# Changing an antibody interface against a Micromonosporaceae flavin reductase

The target was a flavin reductase from Micromonosporaceae, or possibly one domain of it. Its site consisted mostly of loops, mixing arginines with nonpolar residues, with a smaller contribution from helices.

Target sequence: MSAPNASPVPDRGGRAMRPHTPMRPRWLCRVCAGPWPCQPARLLLLMDYRRDRVALSIYMAACLFDATADLLRQNPDPQELFDRFVGWTARPTLR

The binder was an antibody Fv, with heavy and light variable domains.

Starting sequences: VH: QVQLQESGPGLVKPSQTLSLTCSFSGFSLSTIGHGVGWIRQPSGKGLEWLAHIFAYNVKLYNPSLKSRLTISKDTSKNQVSLKITSVTAADTAVYFCAHLRDNGPSFKYWGQGTLVTVSS VL: DIQMTQSTSSLSASVGDRVTITCRASQSISDYLNWYQQKPGKAVKLLIYYADELASGVPSRFSGSGSGTDYTLTISSLQQEDFATYFCQQFDDDQFTFGQGTKLEIK

Folding the sequences together gives this model.
């Protein structure tokens, strides 16, 4: 099953409503200049997947897989990558 | 309310490593949405961005200086450190740390700055 | 690398004047262009973000505009406390770049 459609976003001159999408290979938010998923991206994803949080976790785990490969040179801490990409997506069952 | 304060050595000899610390309050780098950056200003000159750090140890460096810069954080102490190796007189400047806004690439709150002089 | 040019390094004006400061990018940028105010001995202050959004606590006489390569900061009625140096700043994918500054002086 593909990811759900994004919710419509009101036009407020374009800047504040621009999609907060990742830029690979560094996985920075195109809008925030900080780590993706940023807070606006997380909120949109939670809204888009509000009916299927398991699907959100699966999608974000795929992003984590790609990001691990892309960020390998940065020598990242695996726990920090997990917390960044997946740890916010659902109620933890093992934490 | 967000506050930041720089501390540094004041005087550093050429070829040594300059170490700076930014102590801050009013936000944390343990969660998404906040960053701390370093900017410097040589006397009578403009501003030059050096580096910044976010949650999850996400870091960016000015490419022209990247080989000499190391930024790190101690989240439990609300501190960010910057090291600049192999300093020369060109590194003499006032050094600022600043809070990077959580929804856009801007520095909203700045420290007062600390002067570092590189002198033989 | 994107260069930010403030073509005027110093500008003289009187209290009450309308003042316009310009900033040009070497290529089209996103509207993540910010304006800062610096006074000697004072912390740097963010005035405008996203090209035209007023930062909290900044007087409404300040405004920003522009898109693409050309951006302006306008002070609609200059006050005594507005004499300072003004910097534009942008972000691209991997660095922050400041203009060299425009010093606003008393005529």
């Amino acid at each position: 099953m593909s990811a759900p459609n994004a919710s419509p976003v009101p036009d407020r001159g374009g800047r504040a409503m621009r999609p907060h999408t990742p830029m690979r290979p560094r996985w920075l938010c195109r809008v925030c200049a900080g780590p993706w998923p940023c807070q606006p991206a997380r909120l949109l994803l939670l809204m888009d997947y509000r009916r299927d949080r398991v699907a959100l976790s699966i999608y974000m785990a795929a992003c984590l897989f790609d990001a691990t490969a892309d960020l390998l040179r940065q020598n990242p801490d695996p726990q920090e990558l997990f917390d960044r990409f997946v740890g916010w997506t659902a109620r933890p069952t093992l934490r | 309310q967000v506050q930041l304060q720089e501390s540094g050595p004041g005087l550093v000899k050429p070829s040594q490593t300059l170490s700076l610390t930014c102590s801050f309050s009013g936000f944390s780098l343990s969660t998404i949405g906040h960053g701390v950056g370093w900017i410097r200003q040589p006397s009578g000159k403009g501003l030059e961005w050096l580096a910044h750090i976010f949650a999850y140890n996400v870091k960016l460096y000015n490419p022209s200086l990247k080989s000499r810069l190391t930024i790190s954080k101690d989240t439990s102490k609300n501190q960010v450190s910057l090291k600049i190796t192999s300093v020369t007189a060109a590194d003499t400047a006032v050094y600022f740390c600043a809070h990077l806004r959580d929804n856009g690439p801007s520095f909203k709150y700045w420290g007062q700055g600390t002067l570092v002089t590189v002198s033989s | 690398d994107i260069q930010m040019t403030q073509s005027t390094s110093s500008l003289s004006a009187s209290v009450g004047d309308r003042v316009t400061i310009t900033c040009r990018a070497s290529q089209s940028i996103s509207d993540y262009l910010n304006w800062y105010q610096q006074k000697p001995g004072k912390a740097v202050k963010l005035l405008i973000y996203y090209a035209d959004e007023l930062a909290s606590g900044v007087p409404s006489r300040f405004s920003g505009s522009g898109s693409g390569t050309d951006y302006t900061l306008t002070i609609s009625s200059l006050q005594q406390e507005d004499f300072a140096t003004y910097f534009c700043q942008q972000f691209d994918d991997d660095q922050f770049t400041f203009g060299q500054g425009t010093k606003l002086e008393i005529k």

All structures and binding outcomes here were computed, and none was tested experimentally. Numbering is sequential along each chain. Each round began from the reference, the best design up to that point.

## Round 1: heavy Leu60→Gln, light Tyr32→Phe and Asp93→Tyr

Heavy Leu60 rested against target Leu28, light Tyr32 against target Val31, and light Asp93 against target Met23. The predicted affinity after these changes trailed the reference's by far. No reliable bound arrangement emerged, so contacts could not show which change was responsible.

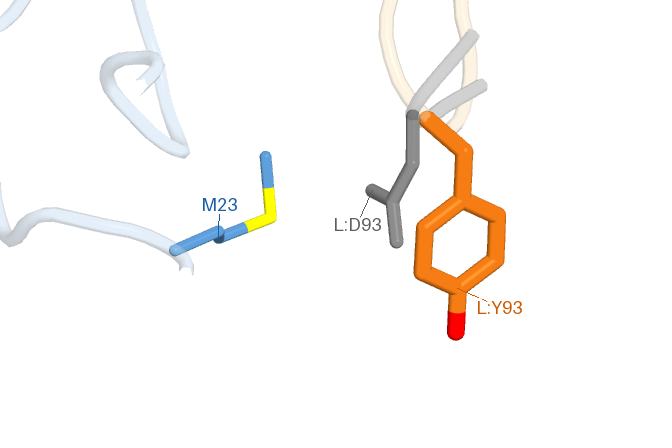
Light Asp93→Tyr near target Met23, overlaid on the earlier design's pose, with the old side chain gray, the new one orange and the target blue. Dashes in these pictures mark polar contacts in a single prediction; only those that persist from model to model count as bonds in the text.

## Round 2: heavy Arg101→Gly

Heavy Arg101, in the CDR-H3 loop, had no consistent target contact. Glycine was a predicted improvement and entered the reference. It only grazed target Cys32, while heavy Ile32 gained contact with target Gln39. Added flexibility may have helped in this setting, but the contacts gave no clear cause.

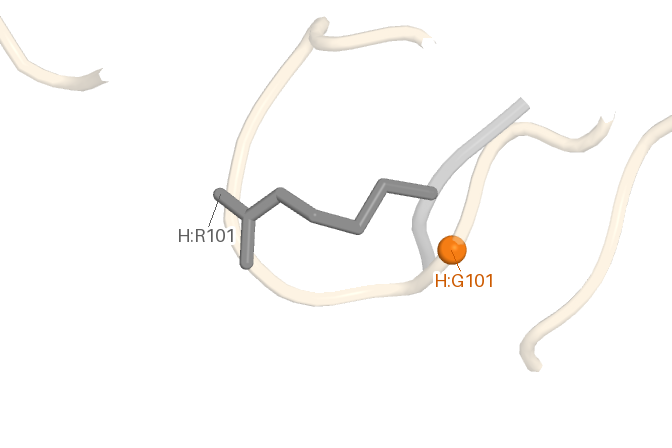
Heavy Arg101→Gly, with no target residue close enough to draw.

## Round 3: heavy Leu100→Val, light Ser30→Asp and Ala51→Val

Heavy Leu100 brushed target Cys32, light Ser30 brushed target Arg18, and light Ala51 had no regular partner. With these changes, the modeled association seemed to deteriorate.

Light Asp30 formed a salt bridge to target Arg18, light Tyr32 hydrogen-bonded to the same arginine, and light Val51 met target Arg15. Heavy Val100 lost touch with the target. The new contacts may not have repaid the cost of stripping water from charged groups or fitting branched valines into the loops.

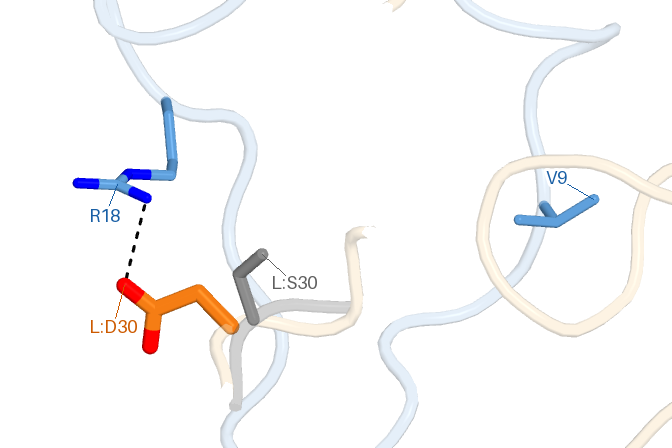
Light Ser30→Asp with target Val9 and Arg18.

## Round 4: heavy Ala55→Val

Heavy Ala55, in CDR-H2, just reached target Pro35. Introduced here, valine was a predicted setback for binding. Its contact with the proline stayed marginal, suggesting that the loop had to accommodate extra bulk for no return.

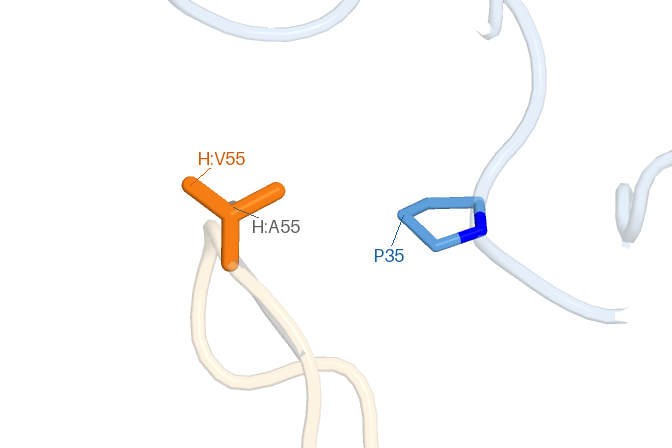
Heavy Ala55→Val beside target Pro35.

## Round 5: heavy Ala55→Glu

The same alanine at the edge of target Pro35 became glutamate. The computed affinity fell below the reference's. Glutamate lay more fully against the proline, but a nonpolar ring offers nothing to a carboxylate, and the position may simply have suited a compact residue.

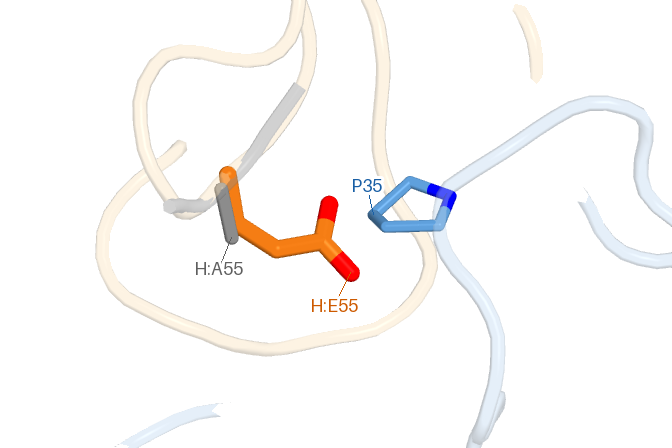
Heavy Ala55→Glu beside target Pro35.

## Round 6: light Asp93→Trp

In the reference, light Asp93 of CDR-L3 only skimmed target Arg26. Tryptophan brought essentially no change in predicted binding and was not kept. Even its large ring merely brushed target Met23 and Leu28, suggesting a peripheral position.

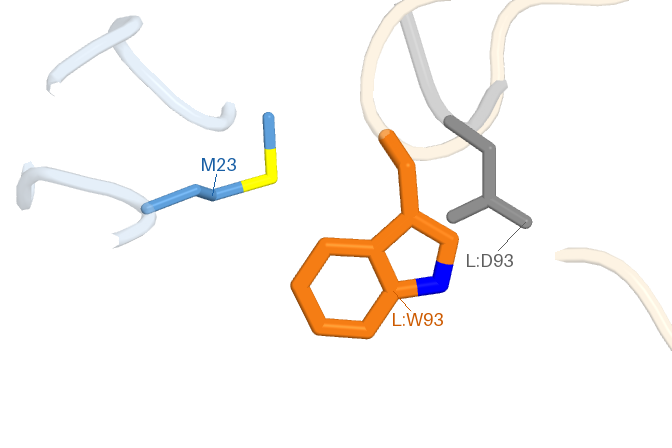
Light Asp93→Trp near target Met23.

## Round 7: light Asp94→Thr

Next door, light Asp94 lay against target Arg26 in a salt bridge. With threonine, the modeled association seemed to weaken. Only a faint contact with the arginine remained, and since threonine is uncharged, the lost charge pair was the likely cost.

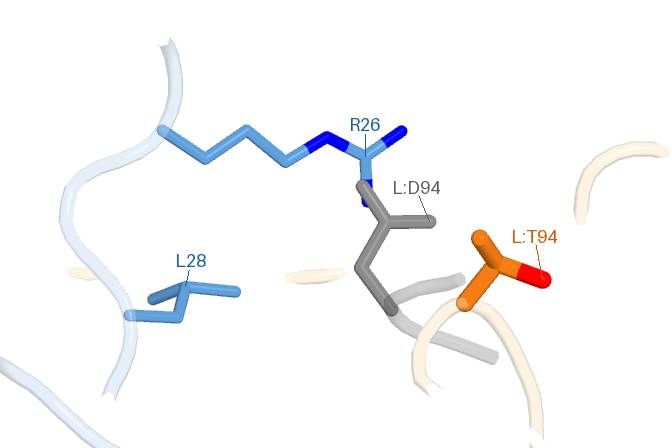
Light Asp94→Thr with target Arg26 and Leu28.

## Round 8: heavy Ala55→Gly and Asp102→Gly, light Asp52→Phe

Heavy Ala55 grazed target Pro35, heavy Asp102 rested on target Pro40, and light Asp52 formed a salt bridge with target Arg15. Together, the changes were a large setback for predicted binding. The binder could not be placed reliably. Removing a charge partner and loosening two loops with glycine were both plausible causes.

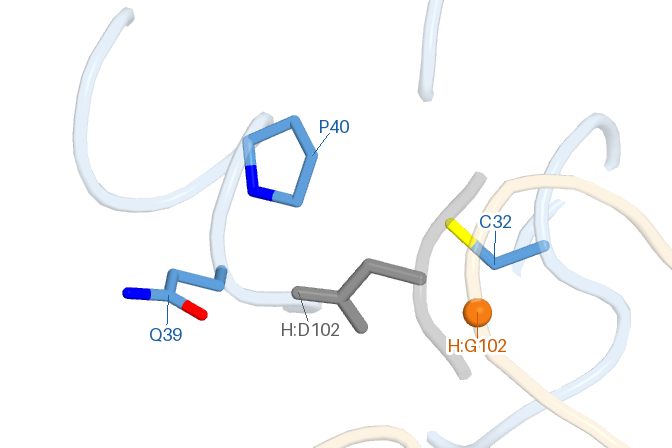
Heavy Asp102→Gly with target Cys32, Gln39 and Pro40.

## Round 9: heavy Ile32→Trp and Tyr56→Asn, light Phe91→Tyr

Heavy Ile32, in CDR-H1, nestled among target Pro35, Cys38, Gln39 and Arg42. Heavy Tyr56 hydrogen-bonded to that arginine and leaned on target Asp83 and Arg84, while light Phe91 touched target Met23 and Ala33.

The affinity expected from the three changes lay far below the reference's, and no dependable complex emerged. Tryptophan may have crowded the isoleucine's space, or asparagine may have lacked tyrosine's reach, but the effects could not be separated.

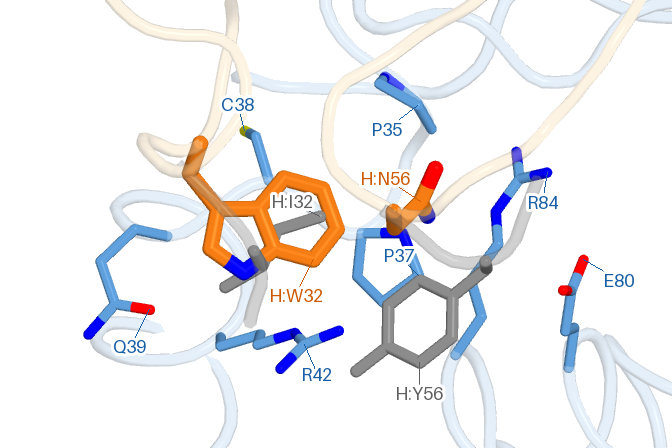
Heavy Ile32→Trp and Tyr56→Asn with target residues including Pro35, Cys38, Arg42 and Arg84.

## Round 10: heavy Val58→Ala

Heavy Val58, in CDR-H2, sat against target Pro35. Alanine was a large predicted regression and left the bound arrangement uncertain. As the only change, it showed the valine's importance, probably because its two methyl groups helped cover the proline ring.

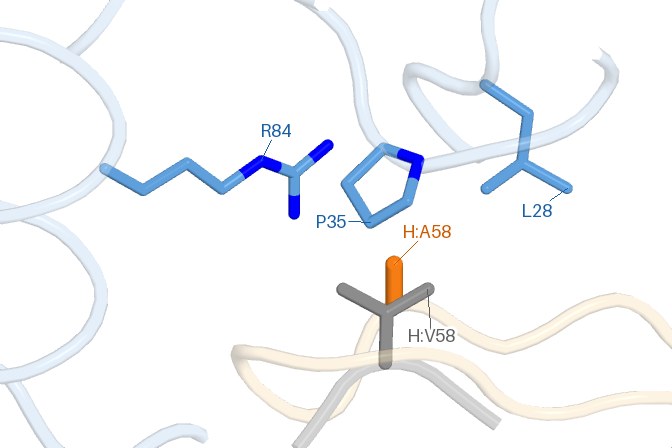
Heavy Val58→Ala with target Leu28, Pro35 and Arg84.

## Round 11: heavy Phe54→Trp and Gly101→Arg, light Gln95→Pro

Heavy Phe54, in CDR-H2, covered target Gly34 and Pro35. Heavy Gly101 grazed target Cys32, and light Gln95 had no lasting contact. With these changes, the modeled association seemed to improve greatly, and all three entered the reference.

Heavy Trp54 kept the phenylalanine's contacts, reached target Cys32 and hydrogen-bonded to the backbone of target Ala33. Heavy His52 also touched that alanine and bonded to its backbone, while light Phe91 left it. Light Tyr32 gained target Met17. The restored heavy Arg101 only brushed target Gln39, and light Pro95 found no regular partner.

Tryptophan offered the most visible explanation, since its ring NH can donate a hydrogen bond that phenylalanine cannot. However, proline may have helped by stiffening CDR-L3, and no change was isolated.

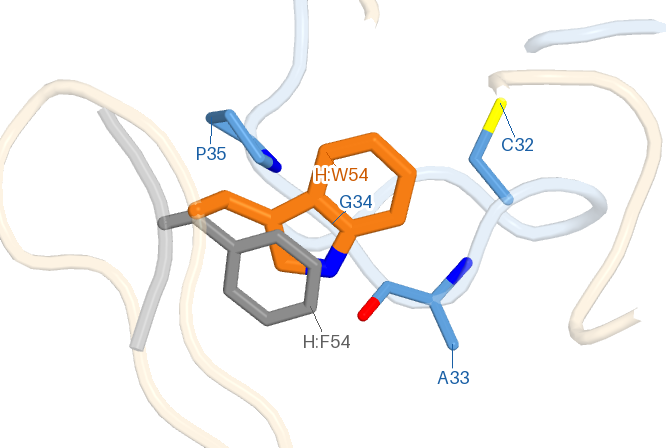
Heavy Phe54→Trp with target Cys32, Ala33, Gly34 and Pro35.

## Round 12: heavy Ser106→Asp

Heavy Ser106, in CDR-H3, made no persistent target contact. Introduced here, aspartate was a predicted setback.

It found no partner either, but contacts moved elsewhere. Heavy Trp54 traded packing against target Cys32 for Ala33, heavy His52 stopped packing against that alanine, and light Tyr32 left target Met17. Heavy Tyr56 gained target Glu80, and heavy Asp102 bonded to the backbone of target Gln39. The cost was presumably indirect, perhaps through loop shape.

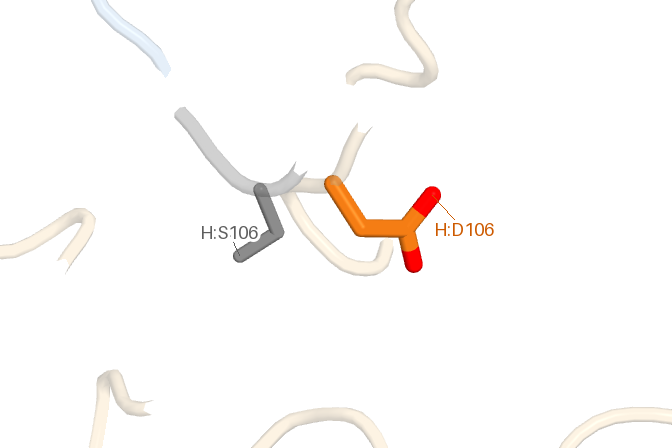
Heavy Ser106→Asp, with no target residue close enough to draw.

## Round 13: heavy Gly104→Phe and Pro105→Trp, light Tyr50→Met

Heavy Gly104 skimmed target Val31 and Cys32, and heavy Pro105 rested on target Cys32 and Ala33. Light Tyr50, in CDR-L2, lay against target Arg15 and Met17, hydrogen-bonding to both. The predicted affinity after these changes trailed the reference's by a wide margin.

The binder shifted. Heavy Phe104 formed a backbone hydrogen bond with target Val31, heavy Trp105 met target Leu28 and Ala33, and light Met50 touched target Arg18. The tyrosine's bonds vanished, heavy His52 lost target Ala33, and heavy Ile32 lost target Cys38. Two large rings in CDR-H3 may have displaced the binder just as a light-chain anchor was removed.

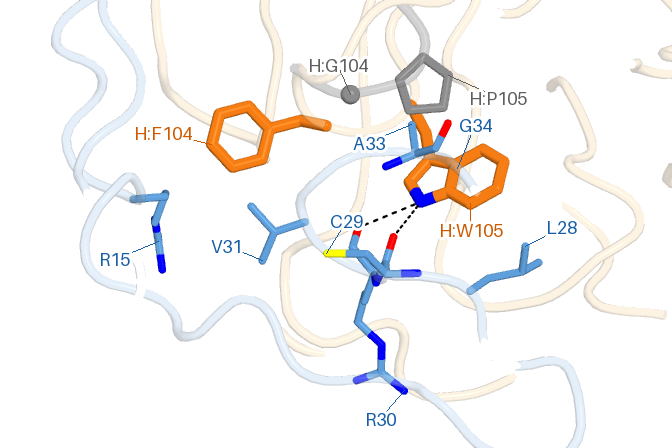
Heavy Pro105→Trp and Gly104→Phe with target residues including Leu28, Val31 and Ala33.

## Round 14: heavy Asn103→Tyr, light Tyr50→Arg and Asp92→Pro

Heavy Asn103 lightly touched target Met17, Val31 and Cys32. Light Tyr50 held target Arg15 and Met17, and light Asp92 held target Arg18 through a salt bridge and a backbone hydrogen bond. The combination was a large regression in computed binding.

Light Arg50 kept some contact with both partners but brought positive charge near target Arg12. Light Pro92 lost both bonds, and heavy Tyr103 made no stable contact. Repulsion and a missing acid probably both counted on this arginine-rich stretch.

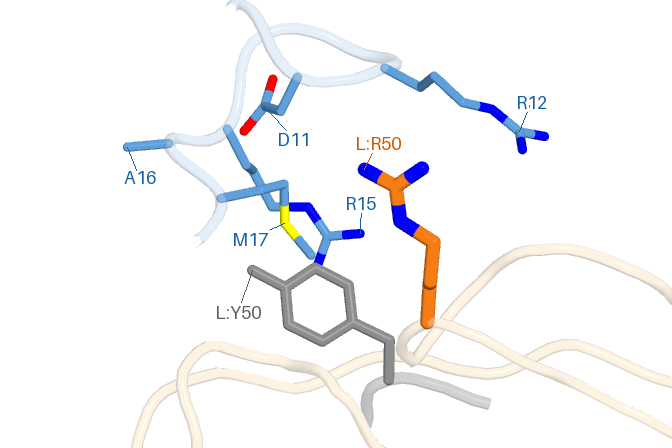
Light Tyr50→Arg with target residues including Arg12, Arg15 and Met17.

## Round 15: heavy His34→Asn, Trp54→Phe and Asp102→Ser

Heavy His34 had no regular partner, heavy Trp54 spanned target Cys32 to Pro35, and heavy Asp102 touched target Pro40. With these changes, the modeled association seemed to deteriorate sharply.

The binder moved, with heavy Ser102 meeting target Cys32 and heavy Ile32 leaving target Arg42. Heavy Phe54 still covered the loop, but neither it nor heavy His52 hydrogen-bonded to target Ala33. Those lost bonds plausibly contributed, though any of the changes could have caused the shift.

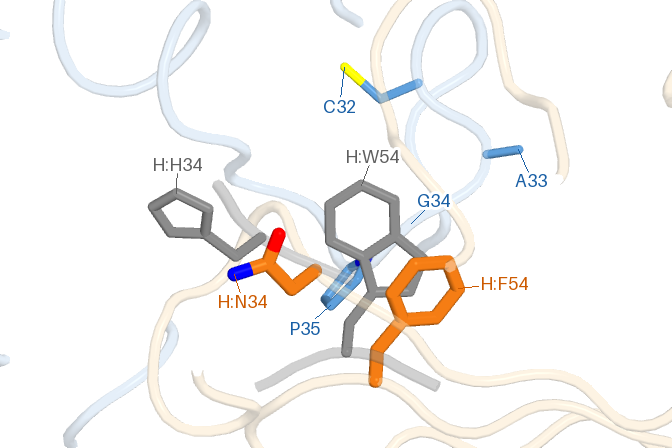
Heavy Trp54→Phe and His34→Asn with target Cys32 through Pro35.

## Round 16: heavy Trp54→Phe, Leu100→Ile and Asn103→Asp

Heavy Trp54 bonded to the backbone of target Ala33, heavy Leu100 now had no consistent contact, and heavy Asn103 grazed target Met17, Val31 and Cys32. Introduced together, the changes were a large predicted setback.

Heavy Ile100 and Asp103 found no lasting partners. Light Ser30 and Tyr32 gained hydrogen bonds to target Arg18, but both heavy-chain bonds to target Ala33 disappeared again. The repetition supported a role for tryptophan without isolating it.

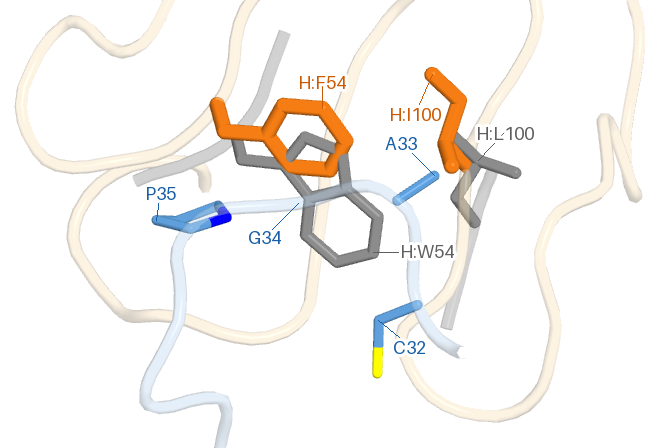
Heavy Trp54→Phe and Leu100→Ile with target Cys32 through Pro35.

## Round 17: heavy Ala55→Leu

Heavy Ala55 still only grazed target Pro35. The predicted affinity conferred by leucine trailed the reference's. Leucine made no fuller contact, and heavy His52 stopped packing against target Ala33. As with valine and glutamate, extra bulk seemed to suit this position poorly.

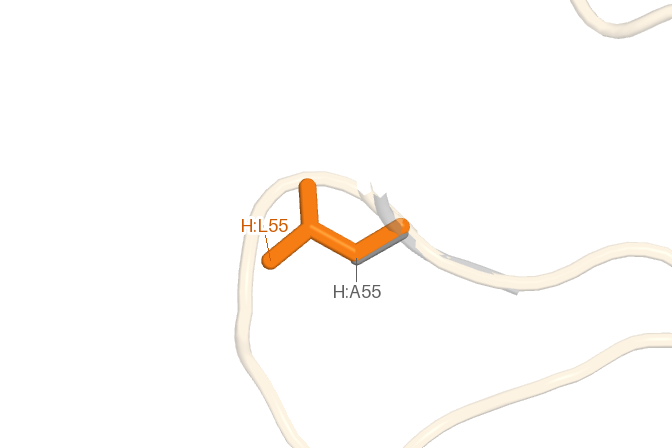
Heavy Ala55→Leu, with no target residue close enough to draw.

## The final design and what the predictions favored

The best design came from round 11, with a confidently modeled interface and far better predicted binding than the start. Because heavy Arg101 had been restored, it differed only by heavy Phe54→Trp and light Gln95→Pro.

Final sequences: VH: QVQLQESGPGLVKPSQTLSLTCSFSGFSLSTIGHGVGWIRQPSGKGLEWLAHIWAYNVKLYNPSLKSRLTISKDTSKNQVSLKITSVTAADTAVYFCAHLRDNGPSFKYWGQGTLVTVSS VL: DIQMTQSTSSLSASVGDRVTITCRASQSISDYLNWYQQKPGKAVKLLIYYADELASGVPSRFSGSGSGTDYTLTISSLQQEDFATYFCQQFDDDPFTFGQGTKLEIK

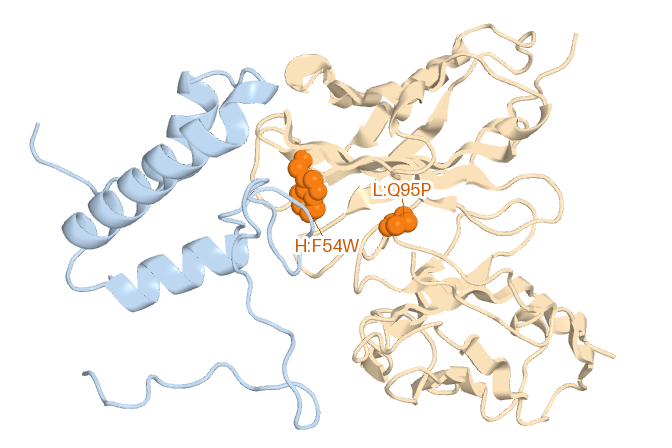
The final complex, with the target pale blue, the binder pale orange and side chains that differ from the start as orange spheres.

On the heavy chain, the predictions favored nonpolar and aromatic cover around target Pro35, supplied by Ile32, Trp54, Tyr56 and Val58. They also favored hydrogen-bond partners for the backbone of target Ala33, supplied by heavy His52 and Trp54. Alanine fared best at heavy position 55, and compact residues appeared to suit heavy 104 and 105.

On the light chain, they favored acids facing arginines: Asp31 and Asp52 at target Arg15, Asp92 at target Arg18, and Asp94 at target Arg26, although only Asp94 was tested alone. Light Tyr32, Tyr49, Tyr50 and Phe91 provided aromatic cover for target Met17.

The predictions disfavored shrinking heavy Val58, enlarging heavy Ala55, removing the charge of light Asp94 and placing an acid at heavy 106. Less certainly, combined changes argued against bulky rings in CDR-H3 and positive charge near target Arg12.